The starting design was a 113-residue nanobody (VHH) modelled against AggB, the minor subunit of aggregative adherence fimbria I from Escherichia. It sat across a patch of strands and neighbouring loops, which it touched with all three complementarity-determining regions (CDRs).

Target sequence: MNKRILAAVSSTLIIALSGVSQAAELALYPQHNKGGNLVDGVRIAKGRIVCRDAHSGFRIWMNAQKAGERSEYIIKGRTKNQHEIRVRLGGDGWSPSVFKEQYGMARSGTEEGVIFDVLLDGDQYVAPDEYVFSVRGLCL

Starting nanobody sequence: DVQLQASGGGSVQAGGSLRLSCVASQNIFIFHAMGWYRQVPGSQRERVALIEFVETDYAGSVEGRFTISRDNAKNSIYLQMNNLKPEDSAVYYCRAESDRSYWGQGTQVTVSS

Structure prediction before any mutation:
């Protein structure tokens, strides 16, 4: 099951809960979310995907506007639609899925839980606002 | 470093079958995806079949005739090719994907009318 995860860039962190799903449990932990001029690769949040049943890998993606060829996304600010943040999913061991329609990241492994990152995608000014991140996952 | 060896190519009459094999030099469970591509001289390599974990996908021109499979115990993937047609003639390459892409040497498939 996937849960919507809220992160506010310029205000108090809002920690969204990840739910239990048939395939995966996910959680996001905001890292640093002040607005302003941010550089490519700044970690907006860390996530964890947990697979309790037998598996050989993991897949993650966002339910959000797609911004590129792979796991890049545009998230609109909740207070003003002109406020945007462009992010990507990443972290050690993650690679783009070879199925382009998945538009997400894959990682091999039998570990019960692994971490992933939500990273700023490119240098950008991020206006103060509340940006809601919805990360989904599957245990495979 | 990762080595992929493709084999099983050859010549066959139209309607015939071939089974390609690709053996990796290390355990293939580290690859989230593997697959088969083919290339006719003067053209780009085209995707034939992919397997990512337990999910598979095929090019439309081969769907229903070709089957990709994965055997982790033998560090191998296979391509079972049935009802072969002259347009299936090409050099076939295997690919493995993890933090980067790895390619094997090609194996020639030739289908006669």

Numbering is sequential along each chain and follows no antibody scheme. AggB residues are marked as the target's; all others belong to the nanobody. All structures and effects were derived from computation, and none was measured experimentally.

In CDR2, E52 formed a salt bridge with target R59, hydrogen-bonded to target S97 and the backbone of target V98, and lay against target S97, V98 and F99. F53 covered target S56, G57, A106, R107, S108 and L140. E55 also paired with target R59 and touched target F99, while L50 rested on target V98 and F99. D57 met target F99 close to the like-charged target E101. In CDR1, H32 lay against target A106 and made a backbone hydrogen bond to target S108, and A33 touched target V98. In CDR3, E97 also touched target V98, and the S98 backbone hydrogen-bonded to target S95.

## Step 1: F29->R/F53->L

F29->R/F53->L had an unfavorable predicted effect on binding. F29 in CDR1 had only grazed target S108, whereas F53 had covered a broad surface, and the variant could not be placed reliably. Leucine may have filled that surface less well than an aromatic ring, although the arginine could also have contributed. The starting sequence remained the working design.

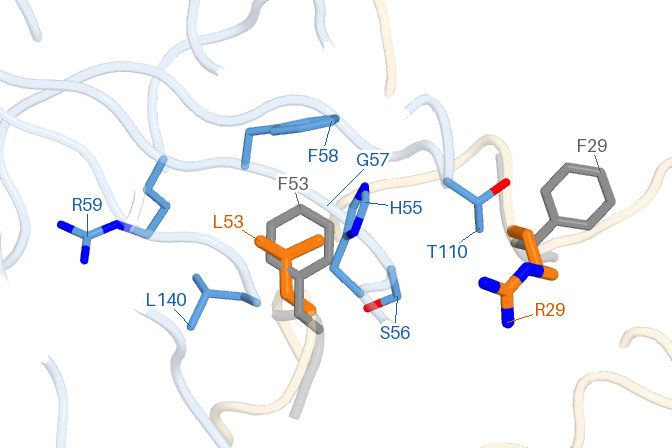
F29->R/F53->L near target S56, G57, R59 and L140, with old side chains in gray, new ones in orange and target residues in blue. The close-ups each come from a single predicted structure, whose polar contacts are dashed; the description keeps to bonds found in a majority of the models.

## Step 2: F29->S/I30->P

Relative to the working design, F29->S/I30->P was predicted to benefit binding. Both original CDR1 residues had only brushed target S108. S29 remained marginal, but the P30 backbone hydrogen-bonded to that serine, and E55 gained contact with target L140. Proline restricts the backbone and may have positioned its carbonyl to accept the bond, though neither mutation was tested alone. Both were carried forward.

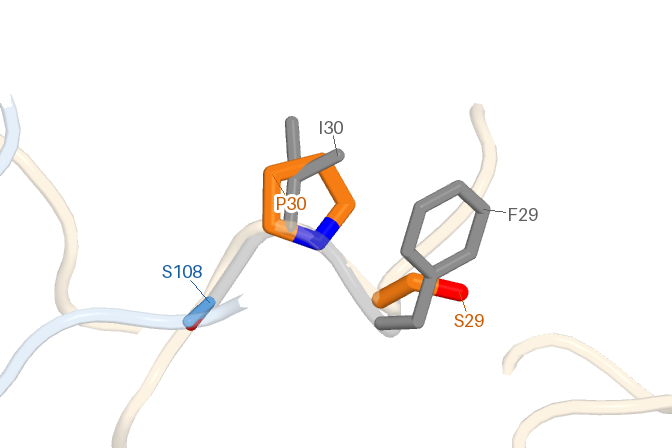
F29->S/I30->P beside target S108.

## Step 3: F53->W

Per the model, F53->W probably lowered affinity sharply. The phenylalanine had lain across target S56, G57, A106 to S108 and L140; with tryptophan, no dependable pose emerged. The larger indole may have been difficult to accommodate with the surrounding CDR2 sequence as it then stood. The mutation was discarded.

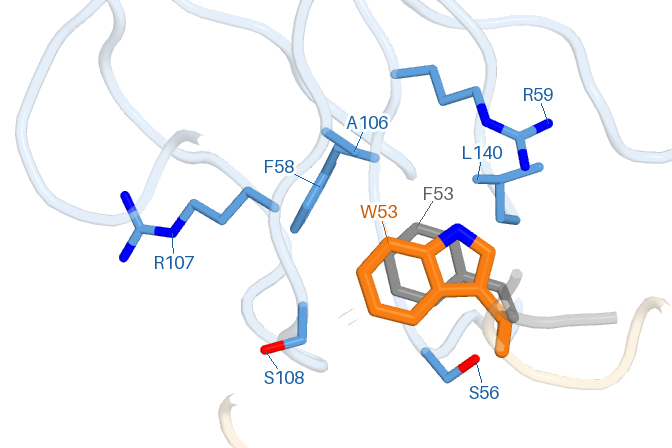
F53->W among target S56, R59, A106, R107, S108 and L140.

## Step 4: P30->Y/H32->M

The computed effect of P30->Y/H32->M on binding was strongly unfavorable. Both replaced residues had made backbone hydrogen bonds to target S108, and H32 had rested on target S95 and A106. The variant's placement was uncertain. Backbone bonds depend on loop shape, which the loss of either the rigid proline or the histidine ring could have disturbed. Neither mutation was kept.

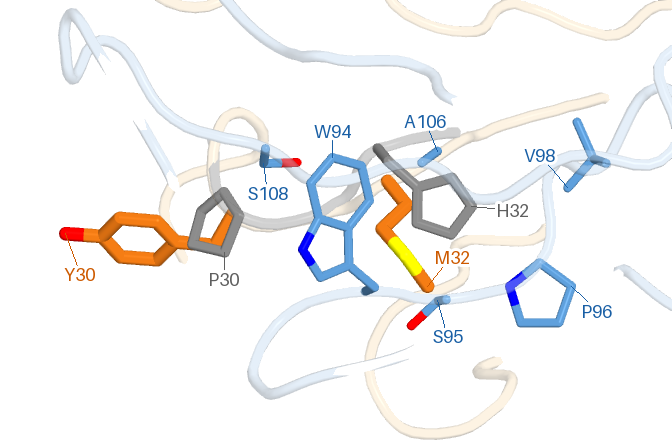
P30->Y/H32->M laid onto the earlier design's pose, near target S95, P96, A106 and S108.

## Step 5: F31->S/H32->N

F31->S/H32->N was expected to be highly detrimental to binding compared with the working design. F31 had scarcely reached target S108, while H32 had engaged target S95, A106 and S108. No convincing complex was obtained. Asparagine retains some of histidine's hydrogen-bonding capacity but lacks its ring, so poorer packing was plausible, as was a loss of loop support from F31. The pair was rejected.

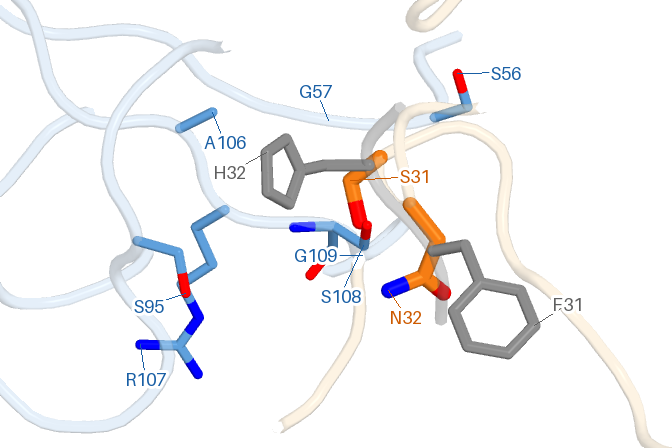
F31->S/H32->N superimposed on the earlier design's pose, with target S95, A106, R107 and S108.

## Step 6: F31->M

According to the model, F31->M probably reduced affinity. Methionine skimmed target S108 just as phenylalanine had, and H32 even gained a hydrogen bond to target S95. The contacts therefore did not explain the decline; the aromatic ring may have helped shape CDR1. F31 was retained.

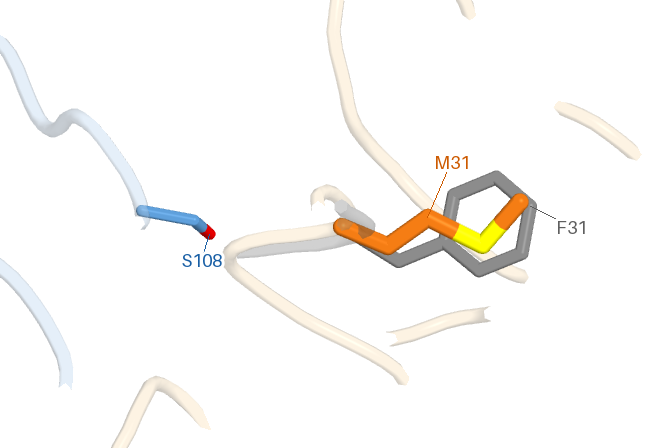
F31->M next to target S108.

## Step 7: L50->K/E52->I

L50->K/E52->I had a very unfavorable predicted effect on binding. L50 had provided a nonpolar surface for target V98 and F99, and E52 had linked that loop to target R59. The variant had no well-defined pose. Isoleucine cannot reproduce a carboxylate's salt bridge or hydrogen bonds, and lysine would bring a charge against hydrophobic residues, so either could have been responsible. Both were dropped.

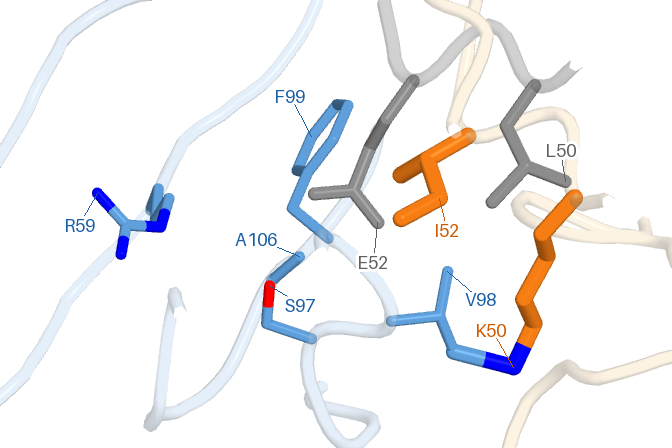
L50->K/E52->I with target R59, S97, V98 and F99.

## Step 8: A33->L

Against the working design, A33->L was predicted to be severely detrimental to binding. The alanine had sat directly against target V98, and with leucine the nanobody could no longer be positioned with confidence. This single change suggested that the site had room for a methyl group but little more. A33 stayed.

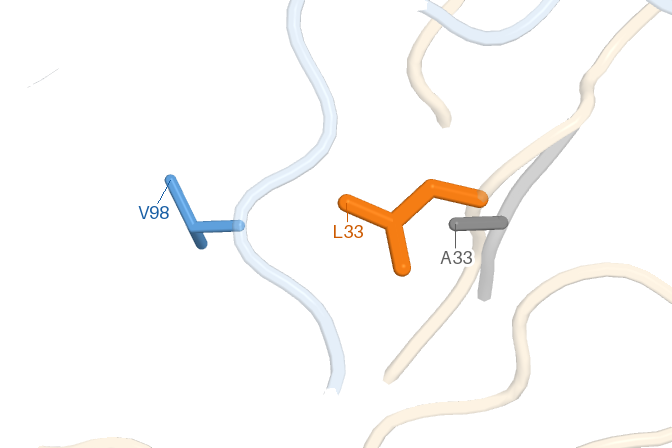
A33->L beside target V98.

## Step 9: S98->G/D99->T

In the model, S98->G/D99->T probably boosted affinity. G98 preserved the backbone hydrogen bond to target S95, which thus did not require the serine side chain. D99 had only grazed target S95, whereas T99 settled against target G93. Glycine's flexibility, or the exchange of a charge for a partly nonpolar side chain, may have let CDR3 fit this loop more closely. Both mutations entered the working design.

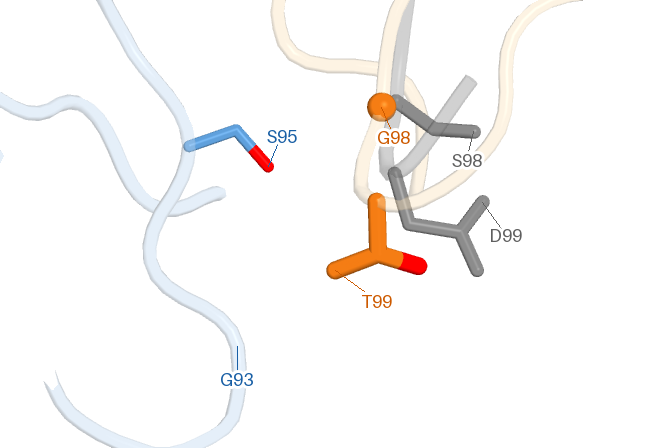
S98->G/D99->T alongside target G93 and S95.

## Step 10: A33->V/E55->A/G98->L

The modelled effect of A33->V/E55->A/G98->L was strongly unfavorable for binding. The mutations enlarged the small residues facing target V98 and S95 and removed the carboxylate with which E55 had paired with target R59. No reliable arrangement was found. Crowding and the loss of the salt bridge were both reasonable explanations and could not be separated. The working design was unchanged.

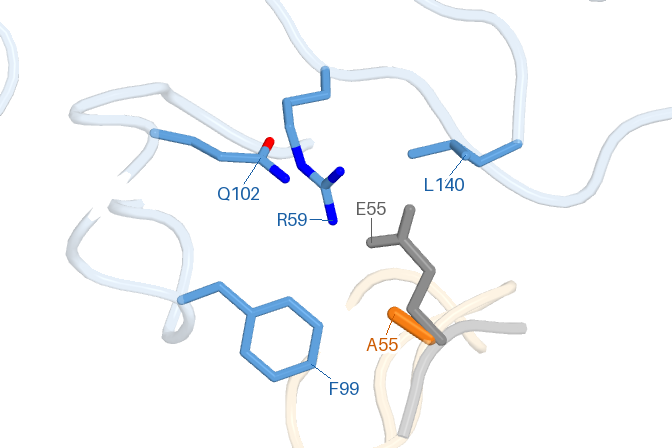
E55->A in the variant laid onto the earlier design's pose, near target R59, F99, Q102 and L140.

## Step 11: F53->W/V54->G/E55->D

F53->W/V54->G/E55->D was predicted to be beneficial for binding relative to the working design. W53 hydrogen-bonded to target S56 and lay against target G57, R59, A106, R107 and L140, reaching target R59 but giving up the phenylalanine's contact with target S108. The shorter D55 kept the salt bridge to target R59 and the contact with target F99. Position 54 made no consistent contact before or after. Elsewhere, E52 gained packing and a backbone hydrogen bond with target R59, while L50 lost touch with target F99.

Tryptophan alone had fared very poorly in step 3, so its effect evidently depended on its neighbours. A flexible glycine, a shorter acid or both may have allowed CDR2 to seat the larger ring. All three mutations were carried forward.

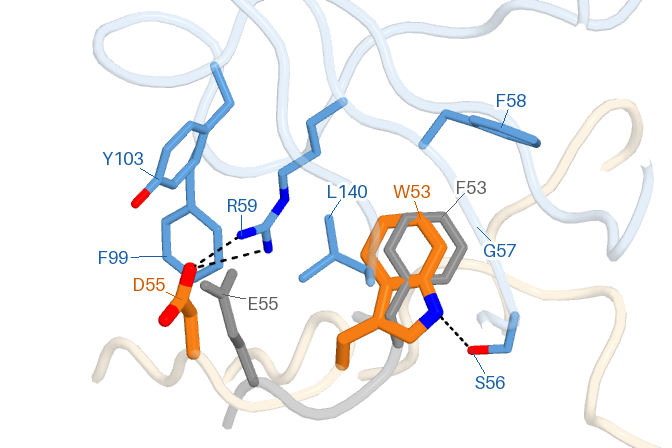
F53->W/E55->D amid target S56, G57, R59, F99 and L140.

## Step 12: T99->V

Per the model, T99->V probably raised affinity. In the working design, T99 by then only brushed target G93 and S95. Valine made firmer contact with target G93, and H32 gained a hydrogen bond to the backbone of target P96. Because valine resembles threonine with a methyl in place of the hydroxyl, the result suggested that a nonpolar group suited this spot. V99 was adopted.

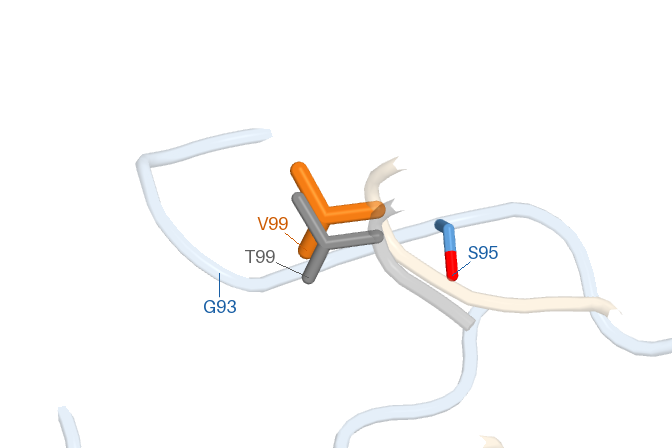
T99->V near target G93 and S95.

## Step 13: E52->L/W53->L

E52->L/W53->L had a markedly unfavorable computed effect on binding. The nanobody took a different pose, with L52 against target Y29, K46, R48 and I115, and L53 against target G113, V114 and I115. Leucines could supply neither the polar network of E52 nor the broad ring of W53, both of which had engaged target R59. This pair had presumably helped specify the site, and it was left in place.

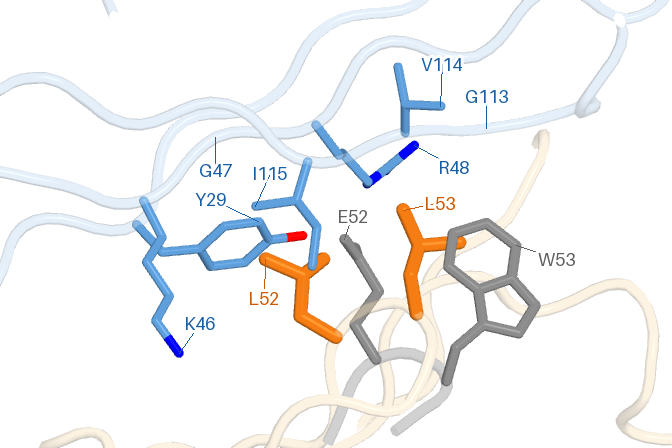
E52->L/W53->L with the old binder laid onto the new pose, near target Y29, K46, R48 and G113 to I115.

## Step 14: L50->M/E52->R

Compared with the working design, L50->M/E52->R was expected to be very detrimental to binding. L50 had touched target V98, E52 had paired with target R59, and the variant yielded no trustworthy pose. Methionine is a fairly conservative replacement for leucine, so the likelier cause was the charge reversal facing target R59, though it was not isolated. Neither mutation was retained.

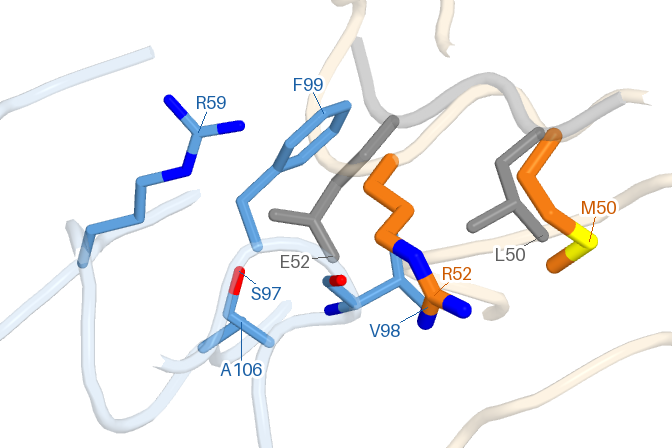
L50->M/E52->R overlaid on the earlier design's pose, with target R59, S97, V98 and F99.

## Step 15: H32->L/G54->R/G98->S

The model indicated that H32->L/G54->R/G98->S probably lowered affinity greatly. H32 had hydrogen-bonded to target S95 and the backbone of target P96, which a leucine side chain cannot do. G54 had lacked a stable contact and G98 had bonded to target S95 through its backbone, but replacing either glycine could have altered its loop. With the variant's pose unresolved, the cause remained open. The set was discarded.

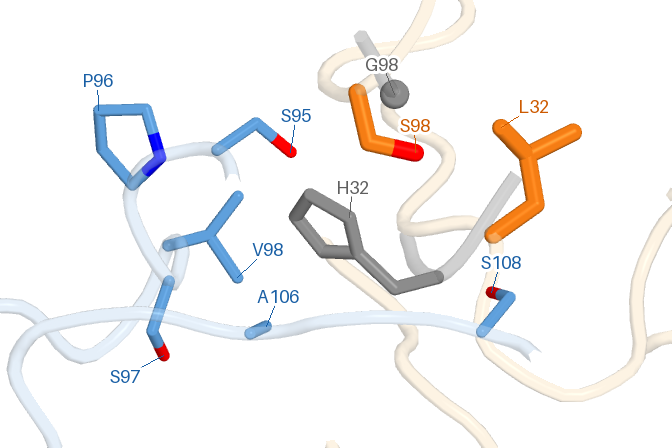
H32->L/G98->S in the variant laid onto the earlier design's pose, near target S95, P96, A106 and S108.

## Step 16: D55->Y/G98->S

The predicted effect of D55->Y/G98->S was strongly unfavorable for binding. Tyrosine put a bulky neutral ring where D55 had paired with target R59, and serine may have constrained the backbone that bonded to target S95. The variant could not be docked convincingly, so both explanations were inferences. The working design stood.

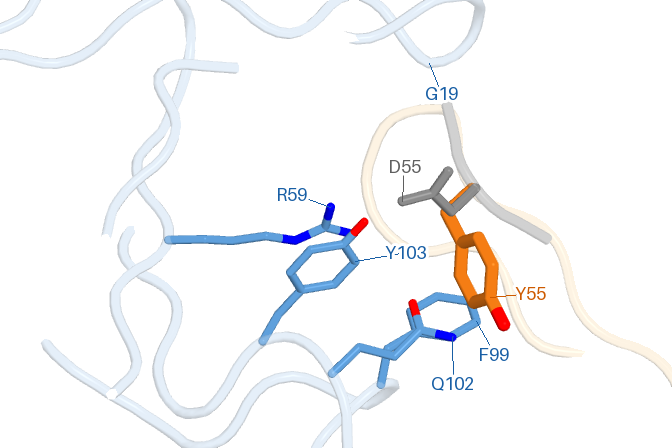
D55->Y in the variant superimposed on the earlier design's pose, with target R59, F99, Q102 and Y103.

## Step 17: D55->E/G98->S

D55->E/G98->S was predicted to be highly detrimental to binding relative to the working design. Both mutations restored starting residues that had once bonded to target R59 and S95, respectively, yet no secure pose resulted. The earlier contacts did not account for this. The longer acid may no longer have fitted beside W53 and G54, or serine may have been ill suited to the altered CDR3. Neither reversion was kept.

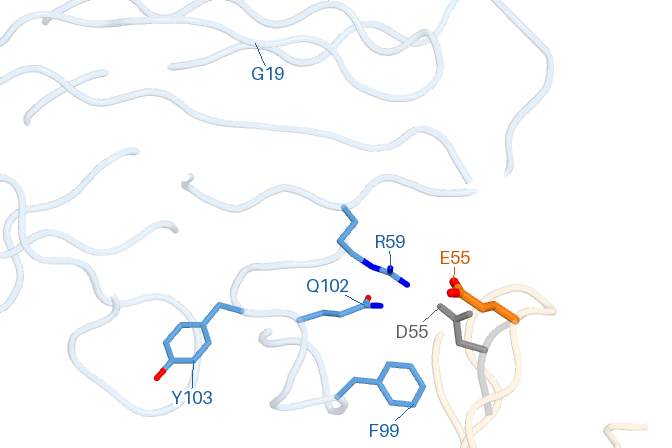
D55->E near target R59, F99, Q102 and Y103.

## Step 18: D55->W

By the model's estimate, D55->W probably reduced affinity steeply. W55 still lay against target F99, and L50 regained contact with that residue, but the salt bridge from position 55 to target R59 disappeared, as did the packing of W53 against the same arginine. Extra hydrophobic contact apparently could not replace the charge pair. D55 was retained.

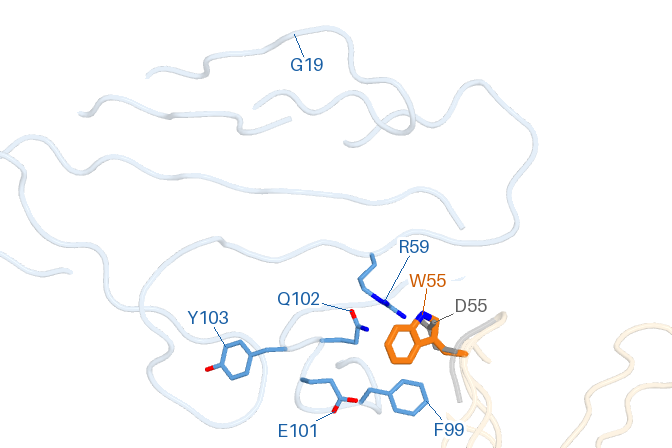
D55->W among target R59, F99, E101, Q102 and Y103.

## The final design and the target's preferences

The best design overall was the one reached in step 12, which differed from the start by F29->S/I30->P/F53->W/V54->G/E55->D/S98->G/D99->V. It was predicted to bind far better than the starting nanobody, and its interface was modelled with confidence.

Final nanobody sequence: DVQLQASGGGSVQAGGSLRLSCVASQNISPFHAMGWYRQVPGSQRERVALIEWGDTDYAGSVEGRFTISRDNAKNSIYLQMNNLKPEDSAVYYCRAEGVRSYWGQGTQVTVSS

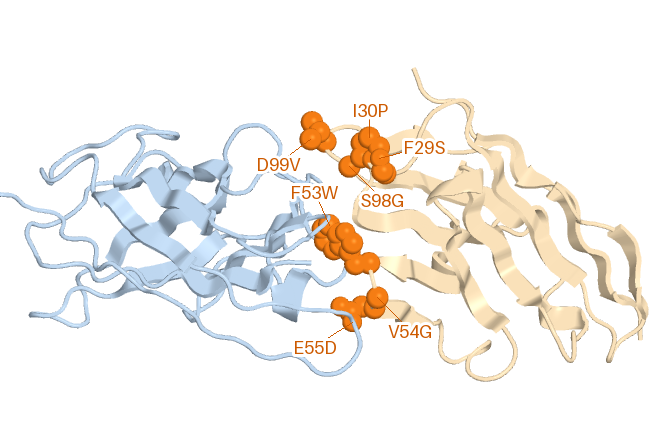
The whole final complex, with the target in pale blue, the nanobody in pale orange and the side chains that differ from the start as orange spheres.

The predictions favored an interface centred on CDR2, with acids on either side of an aromatic ring. E52 and D55 paired with target R59, and E52 also hydrogen-bonded to the loop at target S97 and V98. Position 53 covered the surface around target G57, A106, R107 and L140, where tryptophan was favored only when introduced with G54 and D55. A small A33 and a nonpolar L50 suited target V98, with E97 and D57 adding contact at target V98 and F99, respectively.

In CDR1, the favored combination was S29, P30 with its backbone bond to target S108, an aromatic F31, and H32, which combined packing on target A106 with hydrogen bonds to target S95, P96 and S108. In CDR3, it was glycine at 98 facing target S95 and a compact nonpolar valine at 99 facing target G93.

The predictions argued against bulk at position 33, methionine at 31, tryptophan at 55, and tryptophan at 53 without the neighbouring changes. Every variant that replaced H32, E52 or G98 also fared far worse, although each carried other mutations, so the case for preserving those residues rested on combined changes.